Designing a nanobody against a STAS/SEC14 domain-containing protein

The target is a STAS/SEC14 domain-containing protein from Bacillota.

Target sequence: MEIKDLHGKYFLKVDLERNLVYEKPIGYWTSEDVKRLHNDYVEKIVPLFNGEEWAKLCDLSAYKVSMITEDIQDHVEWGWKNAFTTAATVLDKYDNYRSVIELQMKIAAKDKSFKQEFFYKIENAEKWLKTQGF

Starting binder, a nanobody numbered sequentially along its chain: QVQLQESGGGLVQAGGSLRLSCAASGNITSNYNMGWYRQAPGKEREFVAGISPSDHTVYADSVKGRFTISRDNAKNTVYLQMNSLKPEDTAVYYCAVSSNHKLRREEEYEYWGQGTQVTVSS

Backbone model:
Amino acid sequence: MEIKDLHGKYFLKVDLERNLVYEKPIGYWTSEDVKRLHNDYVEKIVPLFNGEEWAKLCDLSAYKVSMITEDIQDHVEWGWKNAFTTAATVLDKYDNYRSVIELQMKIAAKDKSFKQEFFYKIENAEKWLKTQGF
Amino acid sequence: QVQLQESGGGLVQAGGSLRLSCAASGNITSNYNMGWYRQAPGKEREFVAGISPSDHTVYADSVKGRFTISRDNAKNTVYLQMNSLKPEDTAVYYCAVSSNHKLRREEEYEYWGQGTQVTVSS
Repeated sequence: MEIKDLHGKYFLKVDLERNLVYEKPIGYWTSEDVKRLHNDYVEKIVPLFNGEEWAKLCDLSAYKVSMITEDIQDHVEWGWKNAFTTAATVLDKYDNYRSVIELQMKIAAKDKSFKQEFFYKIENAEKWLKTQGF
Repeated sequence: QVQLQESGGGLVQAGGSLRLSCAASGNITSNYNMGWYRQAPGKEREFVAGISPSDHTVYADSVKGRFTISRDNAKNTVYLQMNSLKPEDTAVYYCAVSSNHKLRREEEYEYWGQGTQVTVSS
């Protein structure tokens, strides 16, 4: 299943066999962009996992650092309560703000039990997710 | 090699309670998904409950609200507390281990215990 944002700010792909969501945010984001993303998870994606644990592969290579950390925190907190336990995040190693983006994602997912790892290549994120049971 | 041993089965009257235990080798309960399945005579084995290393739990609709899965990582043991038992809960109960988070998919479970009989009389 694929979902494309009407405003062009993200793509989502759901792999139901793995309980895995591929997420690709694009460009600069506002709180309204996070709200649309969140609604897609609530309405269309998470019910398909039927209470089982699920993970994201989040490709941030086209994402631009944005003032949305609190919105991301709210989304991740809701996700944890709905069996979202694991995220592999791909950064652009040539982005001058990659460390700021990494910090933003770490702050947003501060629960000790939530597993998060960062990568520069999608294939390494895939390999790590498989070691986590996805 | 994973070894699983169920215990705690027996005969109980309807409305009663039993607590099943599944003793696992090593540190299995802290690192792997654990499930309980059951098989009544002449029926296919069916999912009962599952628990992840992160303590997320999933239940079959037929047992939700009556059964509780839990674990004690220090003892490498998973429990199934069964309350308000009914004659239709009569079955052999198996615990199983999976590295996959598809807890309701029987074929994803790699290792199985020998089973323990639960009989609920009316």

Structures and binding effects alike are computed here: each effect is a judgment drawn from how a structure prediction model rated the interface, not a laboratory measurement.

1. The first variant combined K102F + R104N, both in CDR3 of the binder. The modelled interaction got much weaker, and the starting design remained the parent. In that parent, K102 hydrogen-bonded to the target's N19 and to the backbone of L16, and formed a salt bridge with the target's E52. R104 also paired with E52, and its side chain hydrogen-bonded to the backbone of N50. Neither new side chain settled into a position that could be trusted. Both replacements removed a positive charge facing an acidic residue, which probably hurt, but the pair alone cannot show which change mattered more.

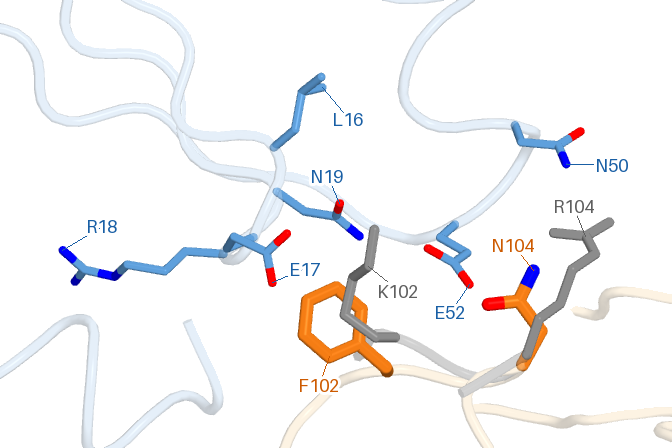
K102F + R104N laid onto the parent's pose, with the old side chains in gray, the new ones in orange and the target's residues, including N19, N50 and E52, in blue. Throughout, dashed lines are the polar contacts of just the one model drawn; the text goes by what most predictions agree on, which may be fewer bonds.

2. The next variant carried N100S, also in CDR3. The modelled interaction was essentially unchanged, so the parent stayed as it was. N100 sat at the edge of the interface, only grazing the target's G133, and the serine did the same. Both side chains are small and polar, and with so little contact to begin with, there was probably little to gain or lose.

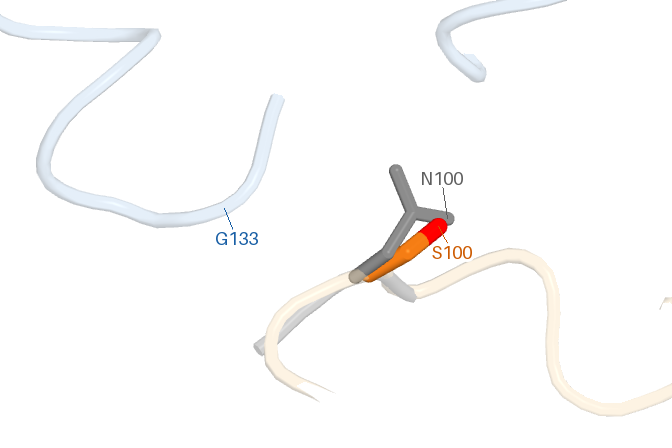
N100S beside the target's G133.

3. L103F placed an aromatic ring in the middle of the binder's CDR3. The modelled interaction became much weaker, and the parent was kept. L103 had one recorded contact, a hydrogen bond from its own backbone to the target's E52. With phenylalanine there, the model gave no reliable placement for the residue. Since the leucine side chain had no listed contact of its own, the contacts do not fully explain the loss. One inference is that the loop does not readily accommodate a bulky ring here.

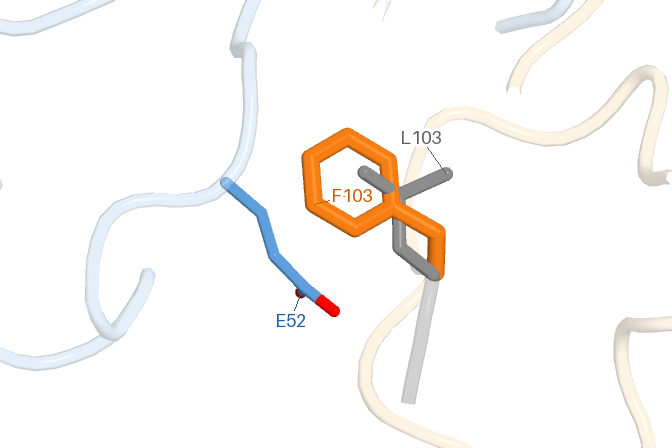
L103F near the target's E52.

4. R104Y replaced a charged CDR3 side chain with an aromatic one. The modelled interaction held level, and the parent did not change. The tyrosine gave up the arginine's salt bridge with the target's E52, but it still hydrogen-bonded to the backbone of N50, lay against both N50 and E52, and kept its own backbone's hydrogen bond to E52. Elsewhere, the binder's H56 lost its hydrogen bond to the target's E53. Tyrosine is both polar and large, so its remaining contacts may have made up for the missing charge.

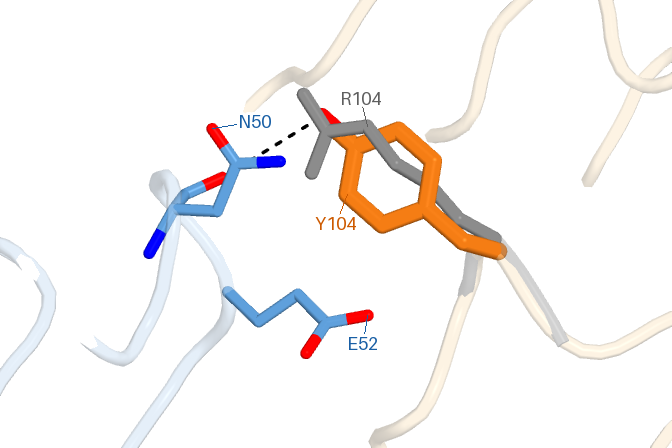
R104Y with the target's N50 and E52.

5. K102F was then tried by itself. The modelled interaction again weakened greatly, and the parent was retained. This variant isolates one half of the first pair: the change at 102 was enough on its own to cause a large predicted loss. Lysine had offered the target a hydrogen bond to N19, another to the backbone of L16, and a salt bridge with E52. Phenylalanine, whose position could not be settled, can form neither a salt bridge nor a side-chain hydrogen bond, which is the likely reason for the drop.

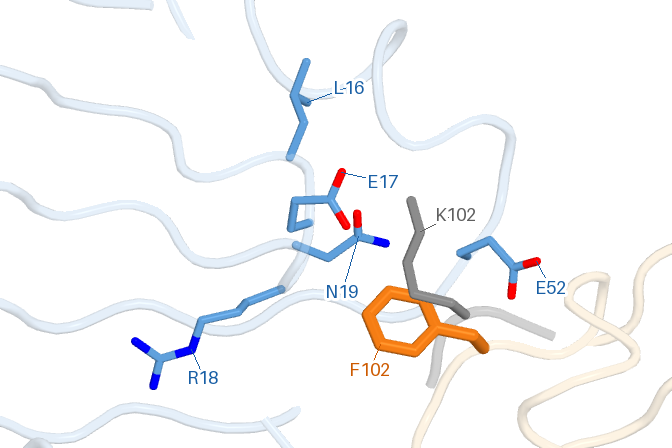
K102F among the target's L16, E17, R18, N19 and E52.

6. L103H put a smaller, more polar ring at the position where phenylalanine had been tried. The modelled interaction was much weaker, and the parent stood. As before, the parent's contact was a backbone hydrogen bond from L103 to the target's E52, and the model could not place the new residue with confidence. Histidine differs from phenylalanine in polarity but shares its flat ring, so the shape of the side chain may matter more here than its polarity.

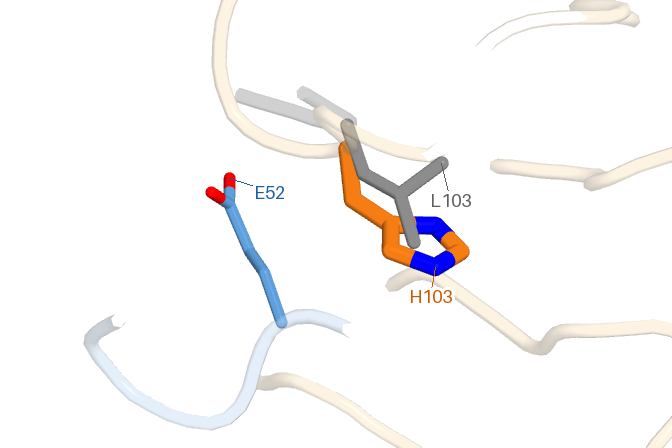
L103H near the target's E52.

7. K102N + L103Y changed two neighboring CDR3 residues at once. The modelled interaction fell sharply, and the parent remained in place. Asparagine can form hydrogen bonds but has no charge to pair with the target's E52, while tyrosine brought another ring to position 103. Neither residue took up a dependable position in the model. The result agrees with the earlier losses at both positions, though this variant cannot divide the blame between them.

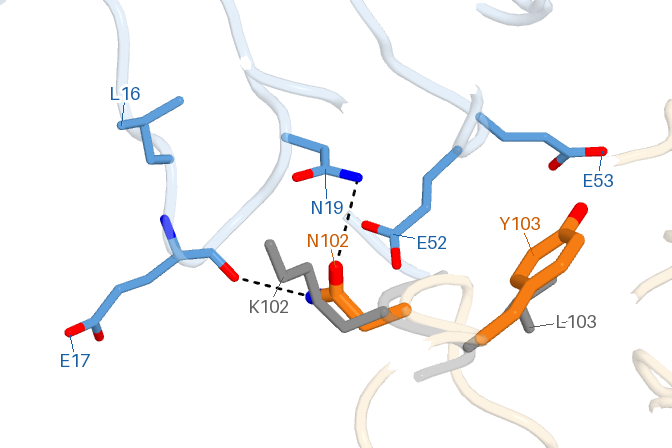
K102N + L103Y with the target's L16, E17, N19, E52 and E53.

8. R105S shortened a charged side chain in CDR3. The modelled interaction came out about the same, so the parent was not replaced. R105 had formed a salt bridge with the target's E17, and the serine made no lasting contact in its place. Nearby, the binder's K102 lost its hydrogen bond to N19, while R104 gained packing against E52. The salt bridge to E17 therefore seems to have added little to the prediction, even though it joined opposite charges.

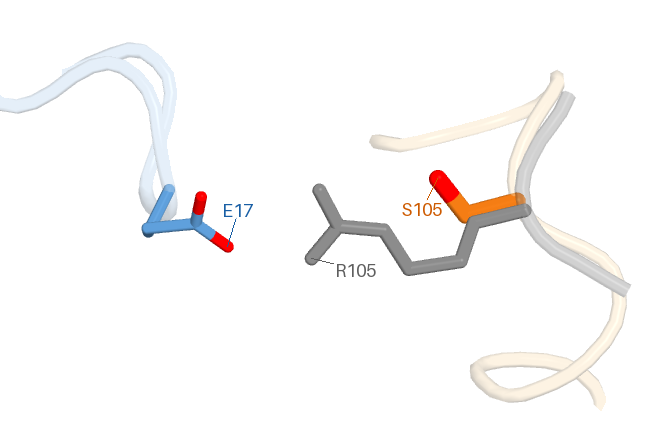
R105S near the target's E17.

9. T57A + N100T joined a CDR2 replacement to one in CDR3. The modelled interaction barely moved, and the parent carried on unchanged. Position 57 had no lasting contact with the target before or after. At position 100, threonine brushed the target's G133 much as asparagine had. The binder's H56 lost its hydrogen bond to E53, again without a visible penalty. Both replaced residues lay at or beyond the margin of the interface, which probably accounts for the small effect.

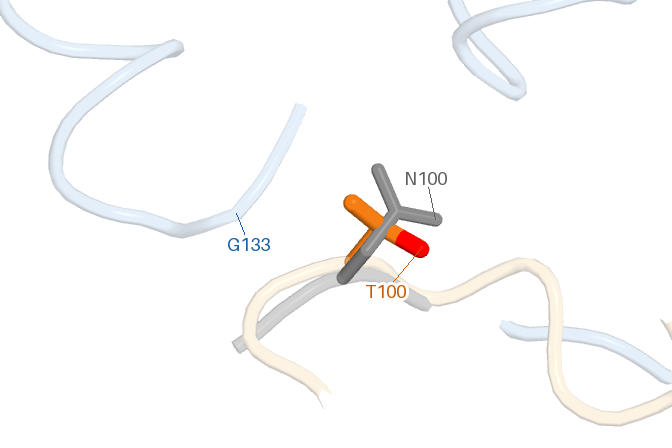
N100T beside the target's G133.

10. H56Y altered a central CDR2 residue. The modelled interaction became much weaker, and the parent was kept. H56 had packed against the target's E53, W80 and A83, and its side chain had hydrogen-bonded to E53 and to the backbone of W80. The tyrosine found no trustworthy position. It is larger than histidine and cannot carry a positive charge, so it may have been a poorer partner for the acidic E53.

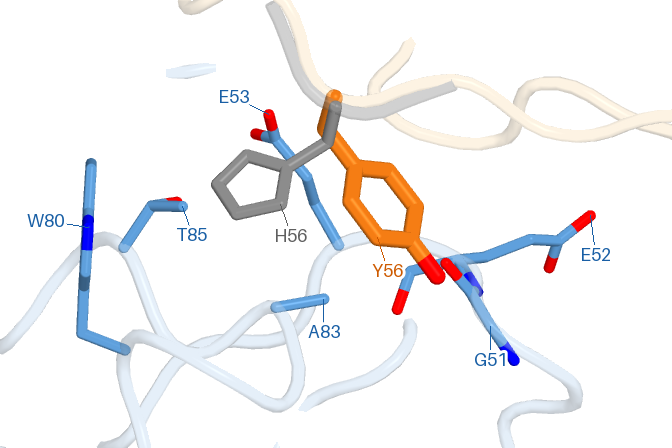
H56Y laid onto the parent's pose, with the target's E53, W80, A83 and T85 among the residues drawn.

11. S54G + S99T made a small change in each of two binder loops, CDR2 and CDR3. The modelled interaction was weaker, by a clear but not extreme margin, and the parent stayed. S54 had lightly touched the target's E53, W80 and T85, and S99 had skimmed G133. Neither replacement could be placed with confidence. Glycine has no side chain with which to reach the target, which may have contributed, but the two changes were never separated.

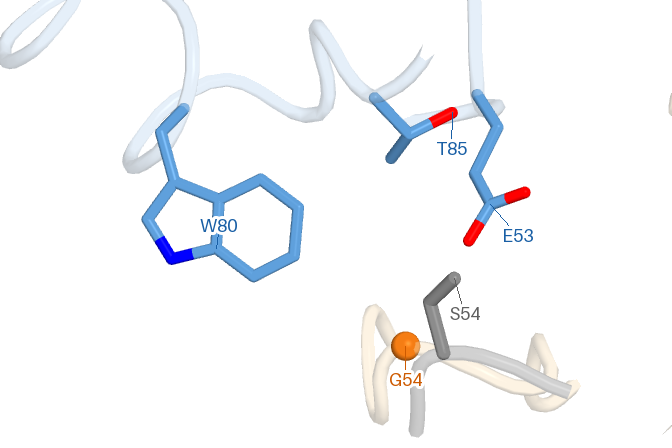
S54G near the target's E53, W80 and T85.

12. H56R returned to the central CDR2 position with a longer, positively charged side chain. The modelled interaction got stronger, and this variant became the new parent. The arginine kept the hydrogen bond to the backbone of the target's W80 and still packed on E53 and A83, while histidine's hydrogen bond to E53 and its packing on W80 were gone. A simple count of contacts would not have predicted the gain. The likeliest reason is that a full positive charge suits the acidic E53.

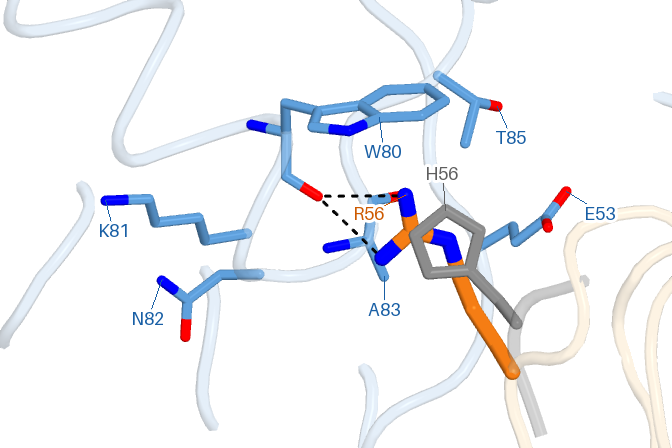
H56R with the target's E53, W80, K81, N82, A83 and T85.

13. S54L, made on the H56R parent, exchanged a small polar CDR2 side chain for a larger nonpolar one. The modelled interaction strengthened again, and S54L was carried forward. In this parent, S54 had hydrogen-bonded to the target's E53. Leucine gave that up and packed instead on W80 and T85, while the binder's S52 lost its packing on E53. Leucine's nonpolar side chain is a natural match for the large aromatic W80, and that contact probably outweighed the lost polar ones.

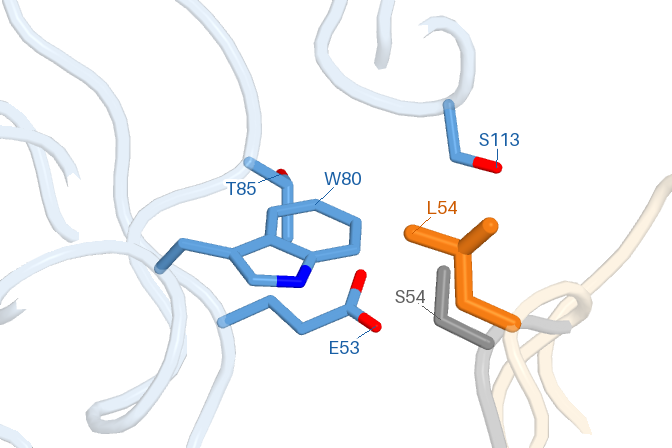
S54L with the target's E53, W80, T85 and S113.

14. S98T + E108K changed two CDR3 residues that lay away from the target. The modelled interaction improved once more, and both replacements joined the parent. Neither position had a lasting contact with the target before or after, so the contacts do not explain the gain. E108K did turn a negative charge into a positive one, which might favor a target surface containing E17, E52 and E53, even from a distance. That remains a guess, and the two changes were not tested apart.

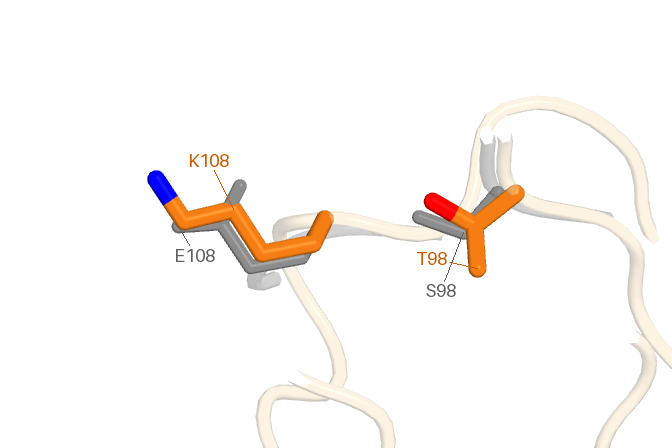
S98T + E108K, with no target residue close enough to be drawn.

15. S52N + R56A altered two CDR2 residues that both met the target's E53. The modelled interaction was much weaker, and the parent was unchanged. S52 had hydrogen-bonded to E53. R56 by now formed a salt bridge with E53, packed on E53, A83 and T85, and hydrogen-bonded to the backbone of W80. Neither new residue had a clear position. Alanine can offer neither the charge nor the hydrogen bond of arginine, a probable cause of the loss, although the share due to S52N is unknown.

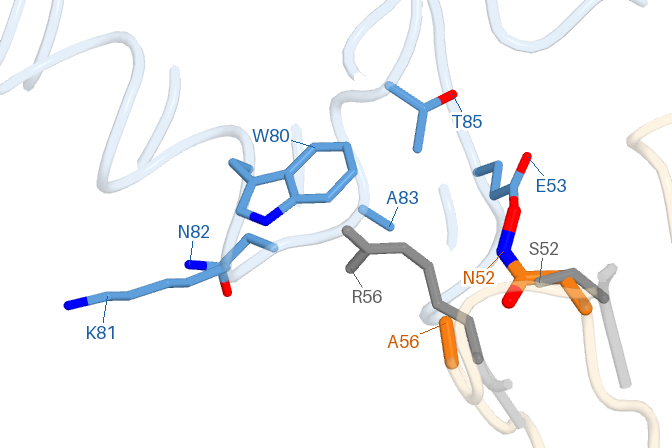
S52N + R56A with the target's E53, W80, K81, N82, A83 and T85.

16. V58I added slight bulk at the end of CDR2. The modelled interaction stayed about level, and the parent was retained. V58 had packed on the target's G51 and E52; isoleucine kept only the contact with G51. Nearby, the binder's R104 exchanged its salt bridge with E52 for packing against the same residue. Valine and isoleucine are both nonpolar and similar in shape, which fits the small effect.

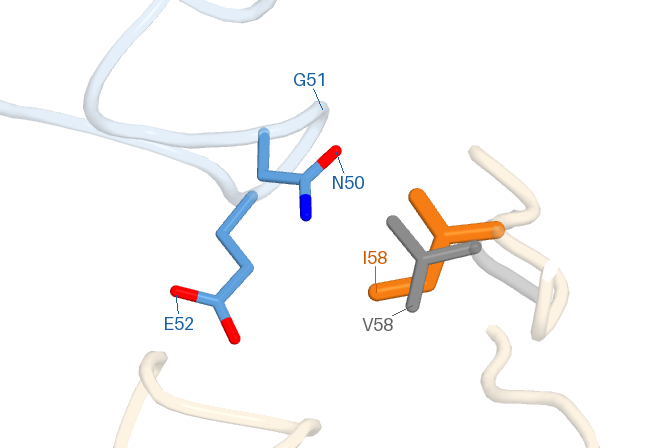
V58I with the target's N50, G51 and E52.

17. S52Q + R56Y changed the same two CDR2 positions as S52N + R56A, this time with larger side chains. The modelled interaction got much weaker, and the parent held its place. Here the new contacts could be read. Q52 packed on the target's E53 and hydrogen-bonded to its backbone. Y56 still packed on E53, A83 and T85 and hydrogen-bonded to the backbone of W80, but the salt bridge with E53 was gone. Away from the changes, K102 lost its packing on N19. The missing charge at position 56 is the most likely cause, though S52Q may have played a part.

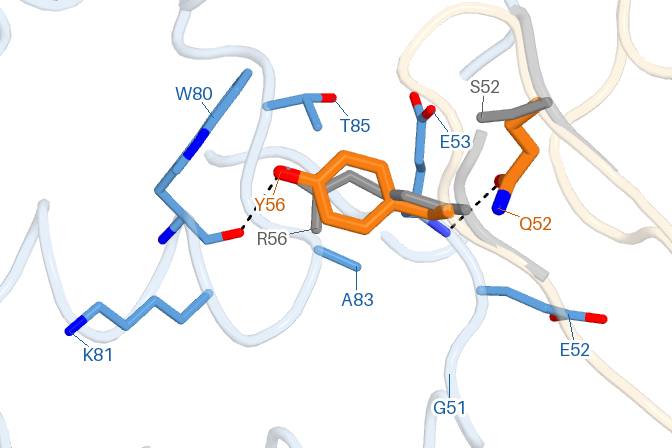
S52Q + R56Y with the target's G51, E52, E53, W80, K81, A83 and T85.

The best design overall was therefore the parent carrying H56R, S54L, S98T and E108K, with a modelled interaction much stronger than that of the starting binder.

Final design: QVQLQESGGGLVQAGGSLRLSCAASGNITSNYNMGWYRQAPGKEREFVAGISPLDRTVYADSVKGRFTISRDNAKNTVYLQMNSLKPEDTAVYYCAVTSNHKLRREEKYEYWGQGTQVTVSS

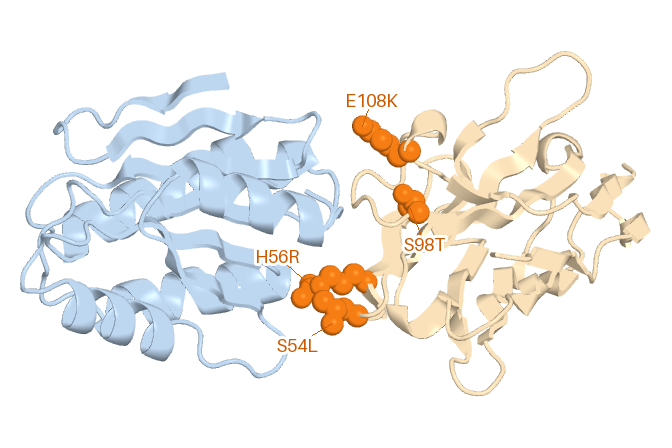
The whole final complex, with the target in pale blue, the binder in pale orange, and the side chains that differ from the start as orange spheres.

Taken together, the predictions favor a binder that brings positive charge to the target's acidic loop residues and a nonpolar side chain to W80. In CDR2, position 56 is best filled by arginine, which pairs with E53 and reaches the backbone of W80. Tyrosine did badly there alone on the starting design, and the later variants with tyrosine or alanine also failed, though each of those changed S52 as well. Position 54 favors leucine, packed on W80 and T85. Glycine there is best avoided, with some doubt because it was tried only alongside S99T. S52 touches E53, but its own importance was never isolated.

In CDR3, lysine at 102 looks essential among the residues tried: it pairs with E52 and reaches the backbone of L16, and neither phenylalanine nor, in a double change, asparagine could stand in for it. Position 103 favors leucine, and every ring tried there came with a large predicted loss. H101, which meets E53, F134 and the backbone of Q132, was never varied, so its contacts are a reason for care rather than proof of need.

Other positions look more forgiving. R104 could become tyrosine, R105 serine and V58 isoleucine with little predicted effect, and position 100 accepted small polar residues. The gain from S98T + E108K is worth keeping, but its source is unknown. The broader lesson is that contacts do not count equally: losing the salt bridge to E17 cost almost nothing, while losing the positive charge at 102 went with a collapse in every variant that tried it.